# Shaping a minibinder to an RNA 2',3'-cyclic phosphodiesterase

The target is an RNA 2',3'-cyclic phosphodiesterase from Sporocytophaga, or possibly one domain of it. Its binding site combines strands bearing charged and hydrophobic side chains with several surrounding loops.

Target sequence: MSEHRLFVALPLPDQTKKLIGEYQANLQTQIKWIPRDNLHITLAFIGETSFERISGINSVLKKVSDSFPIFSLTINNIRAVKGSSGMIWVTFEENQFYTSLAISLREKLNLNEKRKPLPHINLARLKKPTYREPLSEDPKFEAHTIHFTKIELWKSALTPTGAEYKVISSFPLKLNGDHSH

Starting binder, a helical protein of 72 residues: DILEEIIEKLLQIIDDPNDEDEIIYFIKKVLKKMKKNGYSLETIREVAKYILEVLGLDEEEKEVIFEEVAES

Modelled complex:
Amino acid sequence: MSEHRLFVALPLPDQTKKLIGEYQANLQTQIKWIPRDNLHITLAFIGETSFERISGINSVLKKVSDSFPIFSLTINNIRAVKGSSGMIWVTFEENQFYTSLAISLREKLNLNEKRKPLPHINLARLKKPTYREPLSEDPKFEAHTIHFTKIELWKSALTPTGAEYKVISSFPLKLNGDHSH
Amino acid sequence: DILEEIIEKLLQIIDDPNDEDEIIYFIKKVLKKMKKNGYSLETIREVAKYILEVLGLDEEEKEVIFEEVAES
Repeated sequence: MSEHRLFVALPLPDQTKKLIGEYQANLQTQIKWIPRDNLHITLAFIGETSFERISGINSVLKKVSDSFPIFSLTINNIRAVKGSSGMIWVTFEENQFYTSLAISLREKLNLNEKRKPLPHINLARLKKPTYREPLSEDPKFEAHTIHFTKIELWKSALTPTGAEYKVISSFPLKLNGDHSH
Repeated sequence: DILEEIIEKLLQIIDDPNDEDEIIYFIKKVLKKMKKNGYSLETIREVAKYILEVLGLDEEEKEVIFEEVAES
């Protein structure tokens, strides 16, 4: 119970969180929406970790961020992920930088995750899996490109009212002038 | 029975308002503990297929996750 549940996140810009919040409010459905402060893209899930290991994790994150360029993701669509637990995701176009960063973090943190890295933002959980949320064609949201300039270490705590996330540390990515293909 | 309690715990993990990567992490952790506690790989595979189908994963993703558990 005293361990920290940690993951590495791409934080969302305020503009993106605002657009998502407007989308969530306009649907006016009986859906449990993810709160604004919890919105993110996961790069790597570390899991339950002792407090003493946080400094080592931060050292790895700093080294990775110092050598990895800033990049962007372009929104592909919003869709319901099927299953009885159902989720609504913002999905993105395939992106070599996201994939390379996610895989690098898994390797350097010794994580046993073999699934293909798929960037997404979780917007909601559906309690009734037969419910289908309509796909949005909001022009502002559909054409939205998100720029990432940092990676962060987040702590997750499950409370009676849901998950609470807190930023432990933040590491800037390398300026675009060093970006190569 | 004890297996039913494990399945109920797994269903609660799915129902939590966590991100999918976090949910899958905890599912794997429970399945690996089943292996350490002497459940057969056949039983673990059946539980994994059921739980991951509830989560909505496709067959390729389910097999990747089971292989990770089996190798642990």

All structures and binding outcomes here come from computation, not experiment. Each design is compared with the template, the best binder so far. Mutations are always in the binder.

## Helices 2 and 4

The first mutation is E to D at position 22, in helix 2. This glutamate forms a salt bridge with target R5, packs against F45 and hydrogen-bonds to S156. The predicted effect is negative, and the binder has no reliable placement. Aspartate keeps the charge but is a methylene shorter, so reach probably matters.

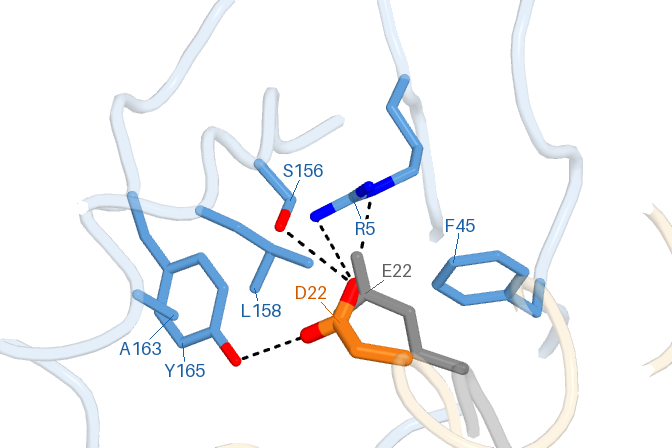
E to D at position 22 near target R5, F45 and S156, with the old side chain gray, the new one orange and target residues blue. The close-ups each come from a single predicted structure, whose polar contacts are dashed; the description keeps to bonds found in a majority of the models.

Next comes Y to I at position 25, where the tyrosine lies against target F45 and G47 and hydrogen-bonds to the E48 backbone. Here the predicted effect is negative, with the binding mode uncertain. Isoleucine offers neither a flat ring nor a hydroxyl, and either loss could be responsible.

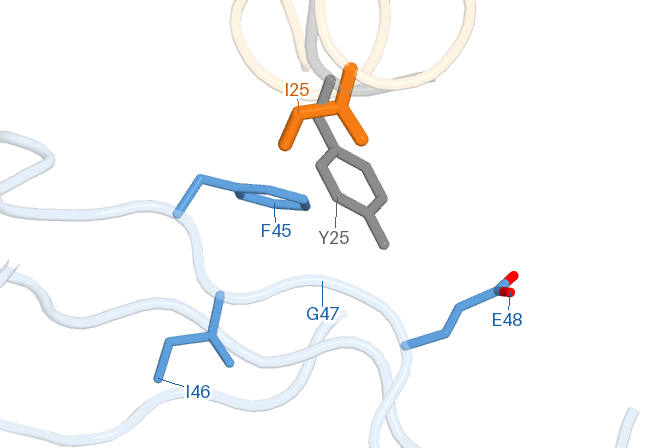
Y to I at position 25, overlaid on the template's pose, with target F45, I46, G47 and E48.

In helix 4, the mutation is E to H at position 68. The glutamate packs on target K114 and hydrogen-bonds to its backbone, while sitting near the like-charged E113. The predicted effect is negative, and the pose is unresolved. A rigid ring may fit this target loop less well than a flexible chain.

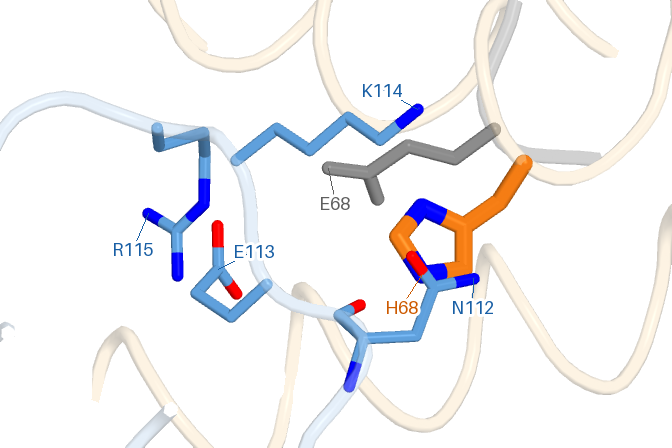
E to H at position 68, overlaid on the template's pose, beside target N112 to R115.

## The binder's loops and charged contacts

One design combines D to Y at position 19, F to W at position 26 and L to F at position 55. Binder F26 packs on target R5, while the loop residues D19 and L55 only graze the target, near N122 and M87 respectively. The predicted effect is roughly neutral, though no dependable pose emerges to show where the larger rings go. The template stays.

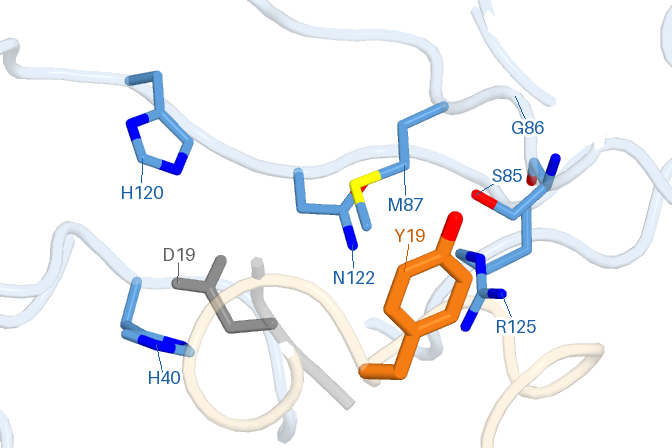
D to Y at position 19, overlaid on the template's pose, near target H40, M87, H120 and N122.

Another brings together K to N at position 28, K to R at position 29 and E to D at position 68. The lysines form salt bridges with target E113 and E48 respectively, and the glutamate contacts K114. Together their predicted effect is negative, with no trustworthy placement. Lost charge or altered reach could be the cause, but no single mutation can be blamed.

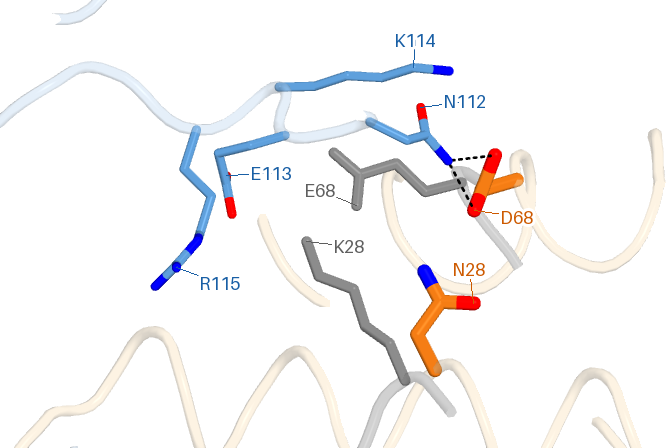
E to D at position 68 and K to N at position 28, beside target N112 to R115.

L to Y at position 55 replaces the leucine that skims target K82, G83, S85 and M87. The predicted effect is neutral, so it is not kept. The tyrosine packs on target R125, binder D16 pairs with target K32, and the binder's N18 backbone bonds to target N122. Binder P17, however, leaves target L158 and G162, so gains and losses may cancel.

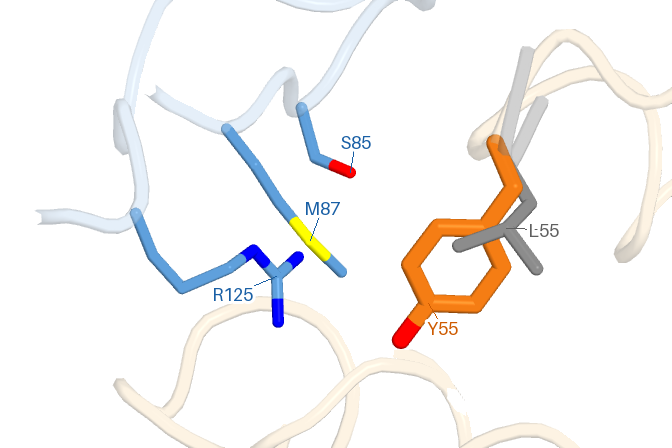
L to Y at position 55, with target S85, M87 and R125.

The following design carries D to N at position 19, D to E at position 21 and E to F at position 68. Binder D19 makes little contact, D21 packs on target F45 and pairs with R115, and E68 meets target K114. For this combination the predicted effect is negative, and the pose is uncertain. A displaced carboxylate at 21 or a ring at 68 might be responsible.

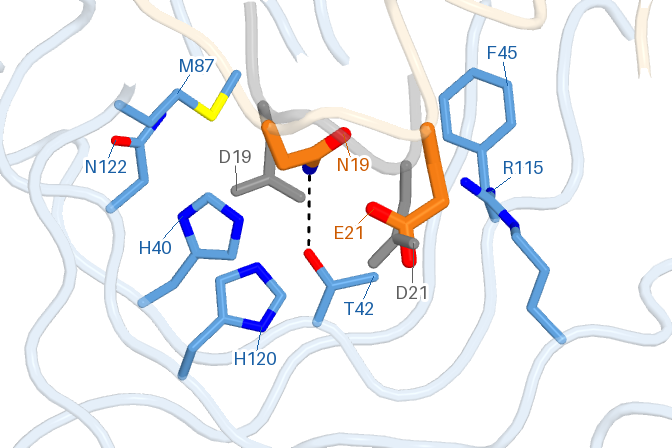
D to E at position 21 and D to N at position 19, near target H40, T42, F45 and R115.

E to K at position 22 changes the glutamate that joins target R5, F45 and S156. Its predicted effect is negative, with no settled binding mode. A positive charge facing target R5 probably turns attraction into repulsion.

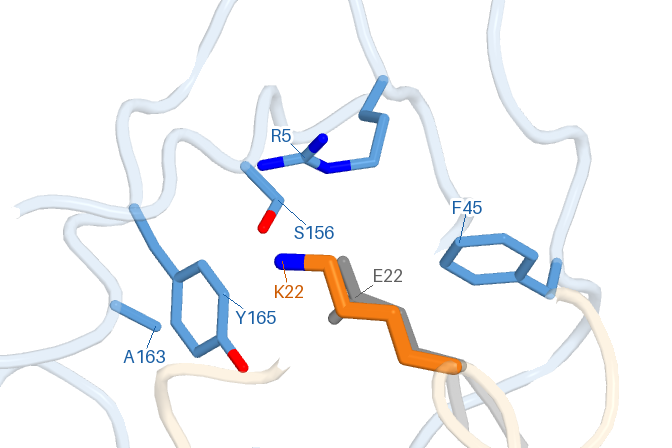
E to K at position 22, overlaid on the template's pose, with target R5, F45 and S156.

E to R at position 22 replaces the same partner of target R5. The predicted effect is again negative and the placement unreliable. Taken with aspartate and lysine, this suggests that the site needs both glutamate's charge and its length.

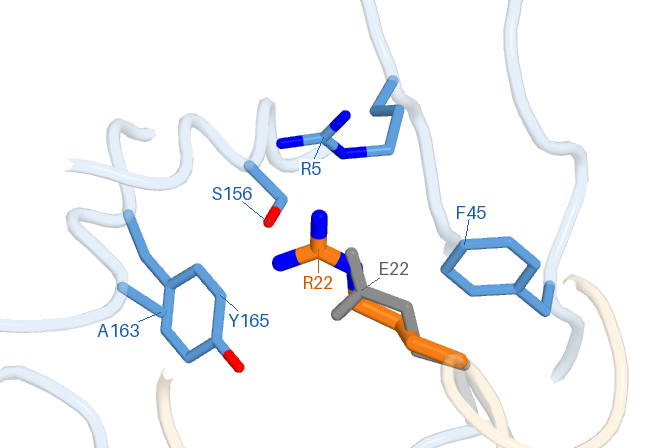
E to R at position 22, overlaid on the template's pose, with target R5, F45 and S156.

K to L at position 28 alters a lysine that pairs with target E113 but also lies near the positive R115. The predicted effect is negative, without a clear pose. The salt bridge is apparently worth more than relief from the nearby repulsion.

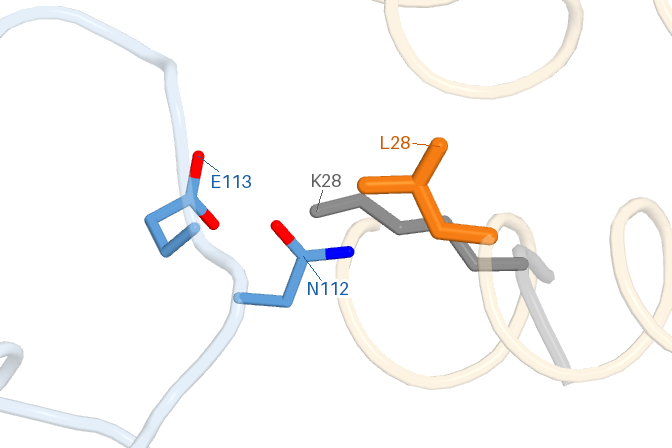
K to L at position 28, with target N112 and E113.

## Helix 1 and the edges of the site

I to V at position 14 trims a helix 1 residue whose backbone hydrogen-bonds to target R125. The predicted effect is neutral, and the template stands. The bond survives, as expected for one made by the main chain, although binder P17 loses its packing on target L158 and G162.

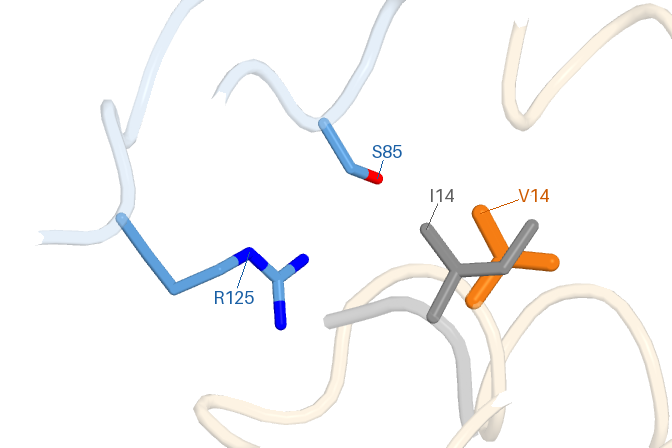
I to V at position 14, with target S85 and R125.

The next design has I to A at position 14, F to E at position 26 and E to Q at position 68, residues that touch target R125, R5 and K114 respectively. Overall the predicted effect is neutral, and none is carried forward. Alanine keeps the backbone bond, binder E26 pairs with target R5 but nears the like-charged E48, and binder Q68 only brushes the target. Position 68 may therefore depend more on shape than charge, though the other mutations could mask a cost.

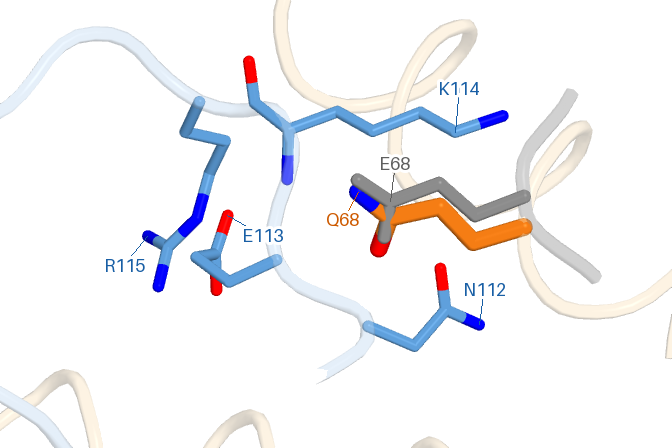
E to Q at position 68, beside target N112 to R115.

D to S at position 15, K to M at position 28 and K to R at position 32 come together. Binder D15 lightly touches target R125 and K127, binder K28 pairs with target E113, and binder K32 grazes target N112. The predicted effect proves negative, and the pose is doubtful. Losing the charge at 28 is a plausible cause, as with leucine, but is not isolated here.

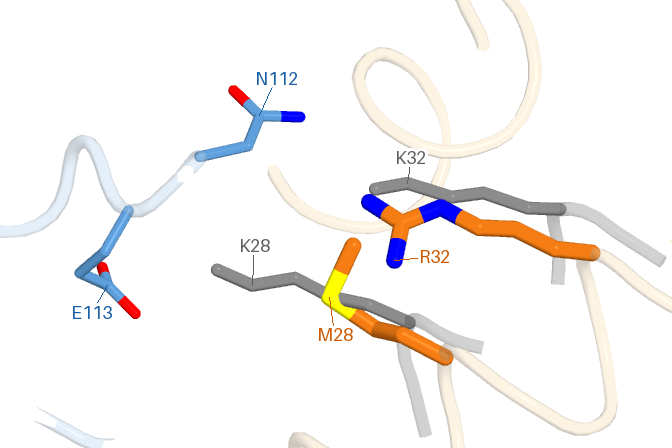
K to M at position 28 and K to R at position 32, with target N112 and E113.

## Around the loop between helices 1 and 2

P to S at position 17 replaces a loop proline that rests on target L158 and G162. The predicted effect is strongly positive, and this design becomes the template. The serine's backbone hydrogen-bonds to target R125, while binder D16 gives up that role. Binder N18 now packs on target I34 and bonds through its backbone to N122, and binder D19 hydrogen-bonds to target H40, though binder E20 leaves target M87. Removing proline's ring probably lets the loop settle into the site.

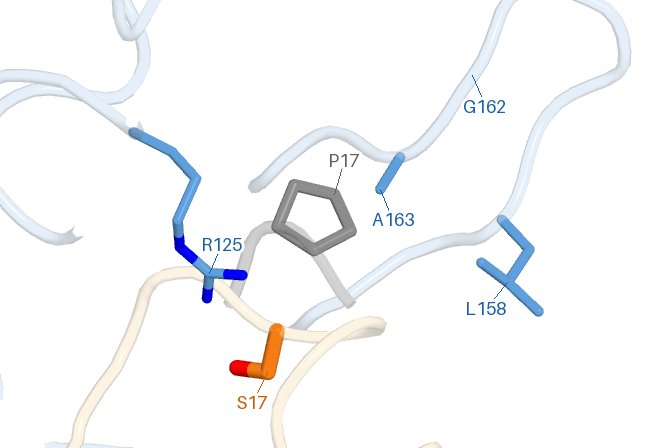
P to S at position 17, with target R125, L158, G162 and A163.

D to R at position 16 changes a residue that now has no steady target contact. The predicted effect is positive, and the mutation joins the template. The arginine's backbone bonds to that of target A163. Binder N18 gains a hydrogen bond to target N38 and packs on A163 and Y165, while binder E20 loses a salt bridge with target R115. The benefit may come from a better seated loop rather than the charge itself.

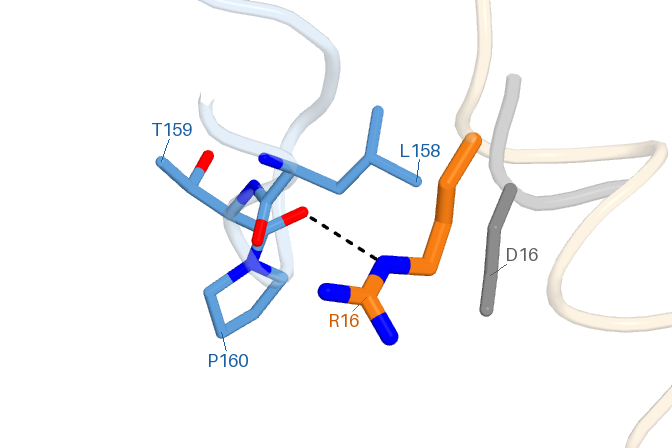
D to R at position 16, with target L158, T159 and P160.

N to Q at position 18 lengthens a residue that touches target I34, A163 and Y165 and hydrogen-bonds to N38, N122 and Y165. The predicted effect is neutral, leaving the template unchanged. Glutamine loses the Y165 contacts but keeps the rest, so either amide seems to serve.

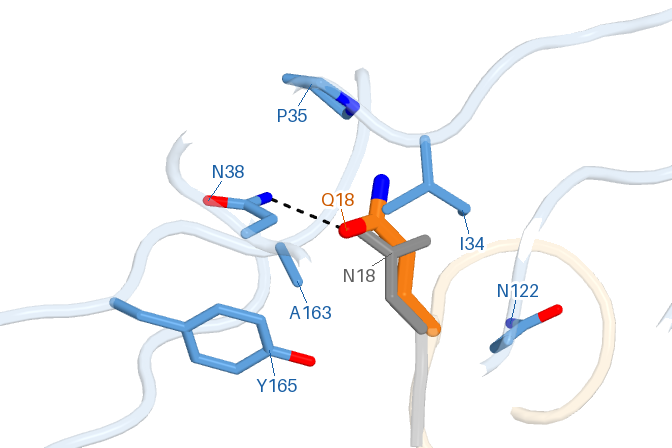
N to Q at position 18, with target I34, N38, N122, A163 and Y165.

N to Q at position 18 returns with E to F at position 20 and L to P at position 55. Binder N18 contacts the target as before, E20 packs on target W89, and L55 skims target V81, K82 and M87. The predicted effect is positive, and all three enter the template. Binder F20 packs on target M87 and W89, binder I23 gains contact with M87, and P55 stays peripheral. An aromatic ring plausibly suits this hydrophobic patch better than a carboxylate. Glutamine alone was neutral, but the contributions of phenylalanine and proline cannot be separated.

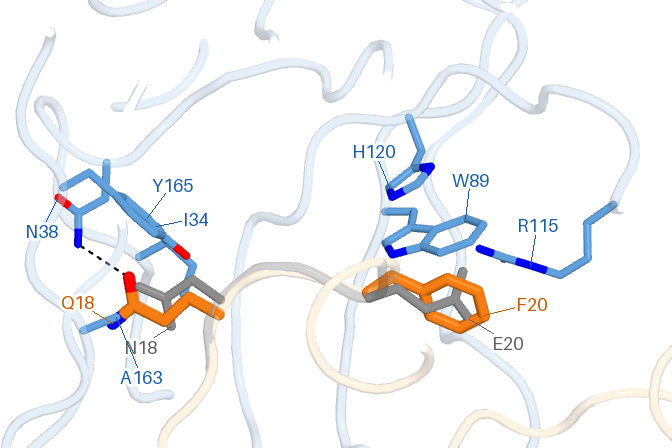
N to Q at position 18 and E to F at position 20, with target I34, N38, W89 and R115.

Another design combines I to Y at position 14, E to L at position 53 and P to I at position 55. The backbones of binder I14 and E53 bond to target R125 and S84 respectively, while P55 grazes target V81 and K82. The predicted effect is strongly negative. The tyrosine keeps the R125 bond and adds contacts with target S85, and the isoleucine barely meets S85. However, binder residues 53 and 54 lose their backbone bonds to target S84, and binder I23 leaves target M87. Disturbed backbone pairing is a likely cause, though which mutation disturbs it is unclear.

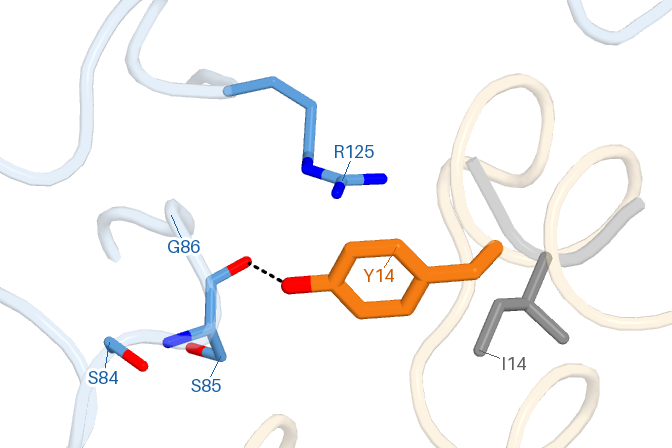
I to Y at position 14, with target S84, S85, G86 and R125.

## The whole interface

The best design carries R16, S17, Q18, F20 and P55. Its predicted binding is far better than the starting binder's, and its interface is modelled with confidence.

Final sequence: DILEEIIEKLLQIIDRSQDFDEIIYFIKKVLKKMKKNGYSLETIREVAKYILEVPGLDEEEKEVIFEEVAES

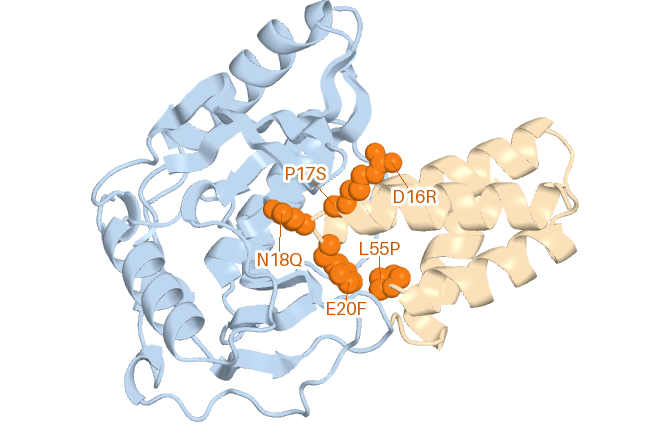
The final complex, with the target pale blue, the binder pale orange and side chains that differ from the start as orange spheres.

The predictions favor a helix 2 with glutamate at 22 for target R5 and S156, tyrosine at 25 against target F45 and G47, and lysine at 28 for target E113. Binder D21 and K29 add salt bridges to target R115 and E48, though neither was tested alone. Phenylalanine at 20 appears to suit target M87 and W89.

Around the preceding loop, they favor arginine at 16, serine rather than proline at 17, and an amide at 18 facing target I34 and N38. Position 14 works through its backbone and tolerates smaller side chains.

The changes to avoid, by the same predictions, are shortening or reversing the charge at 22, removing the ring at 25 or the charge at 28, placing a ring at 68, and disturbing the backbone pairing of binder residues 53 and 54 with target S84.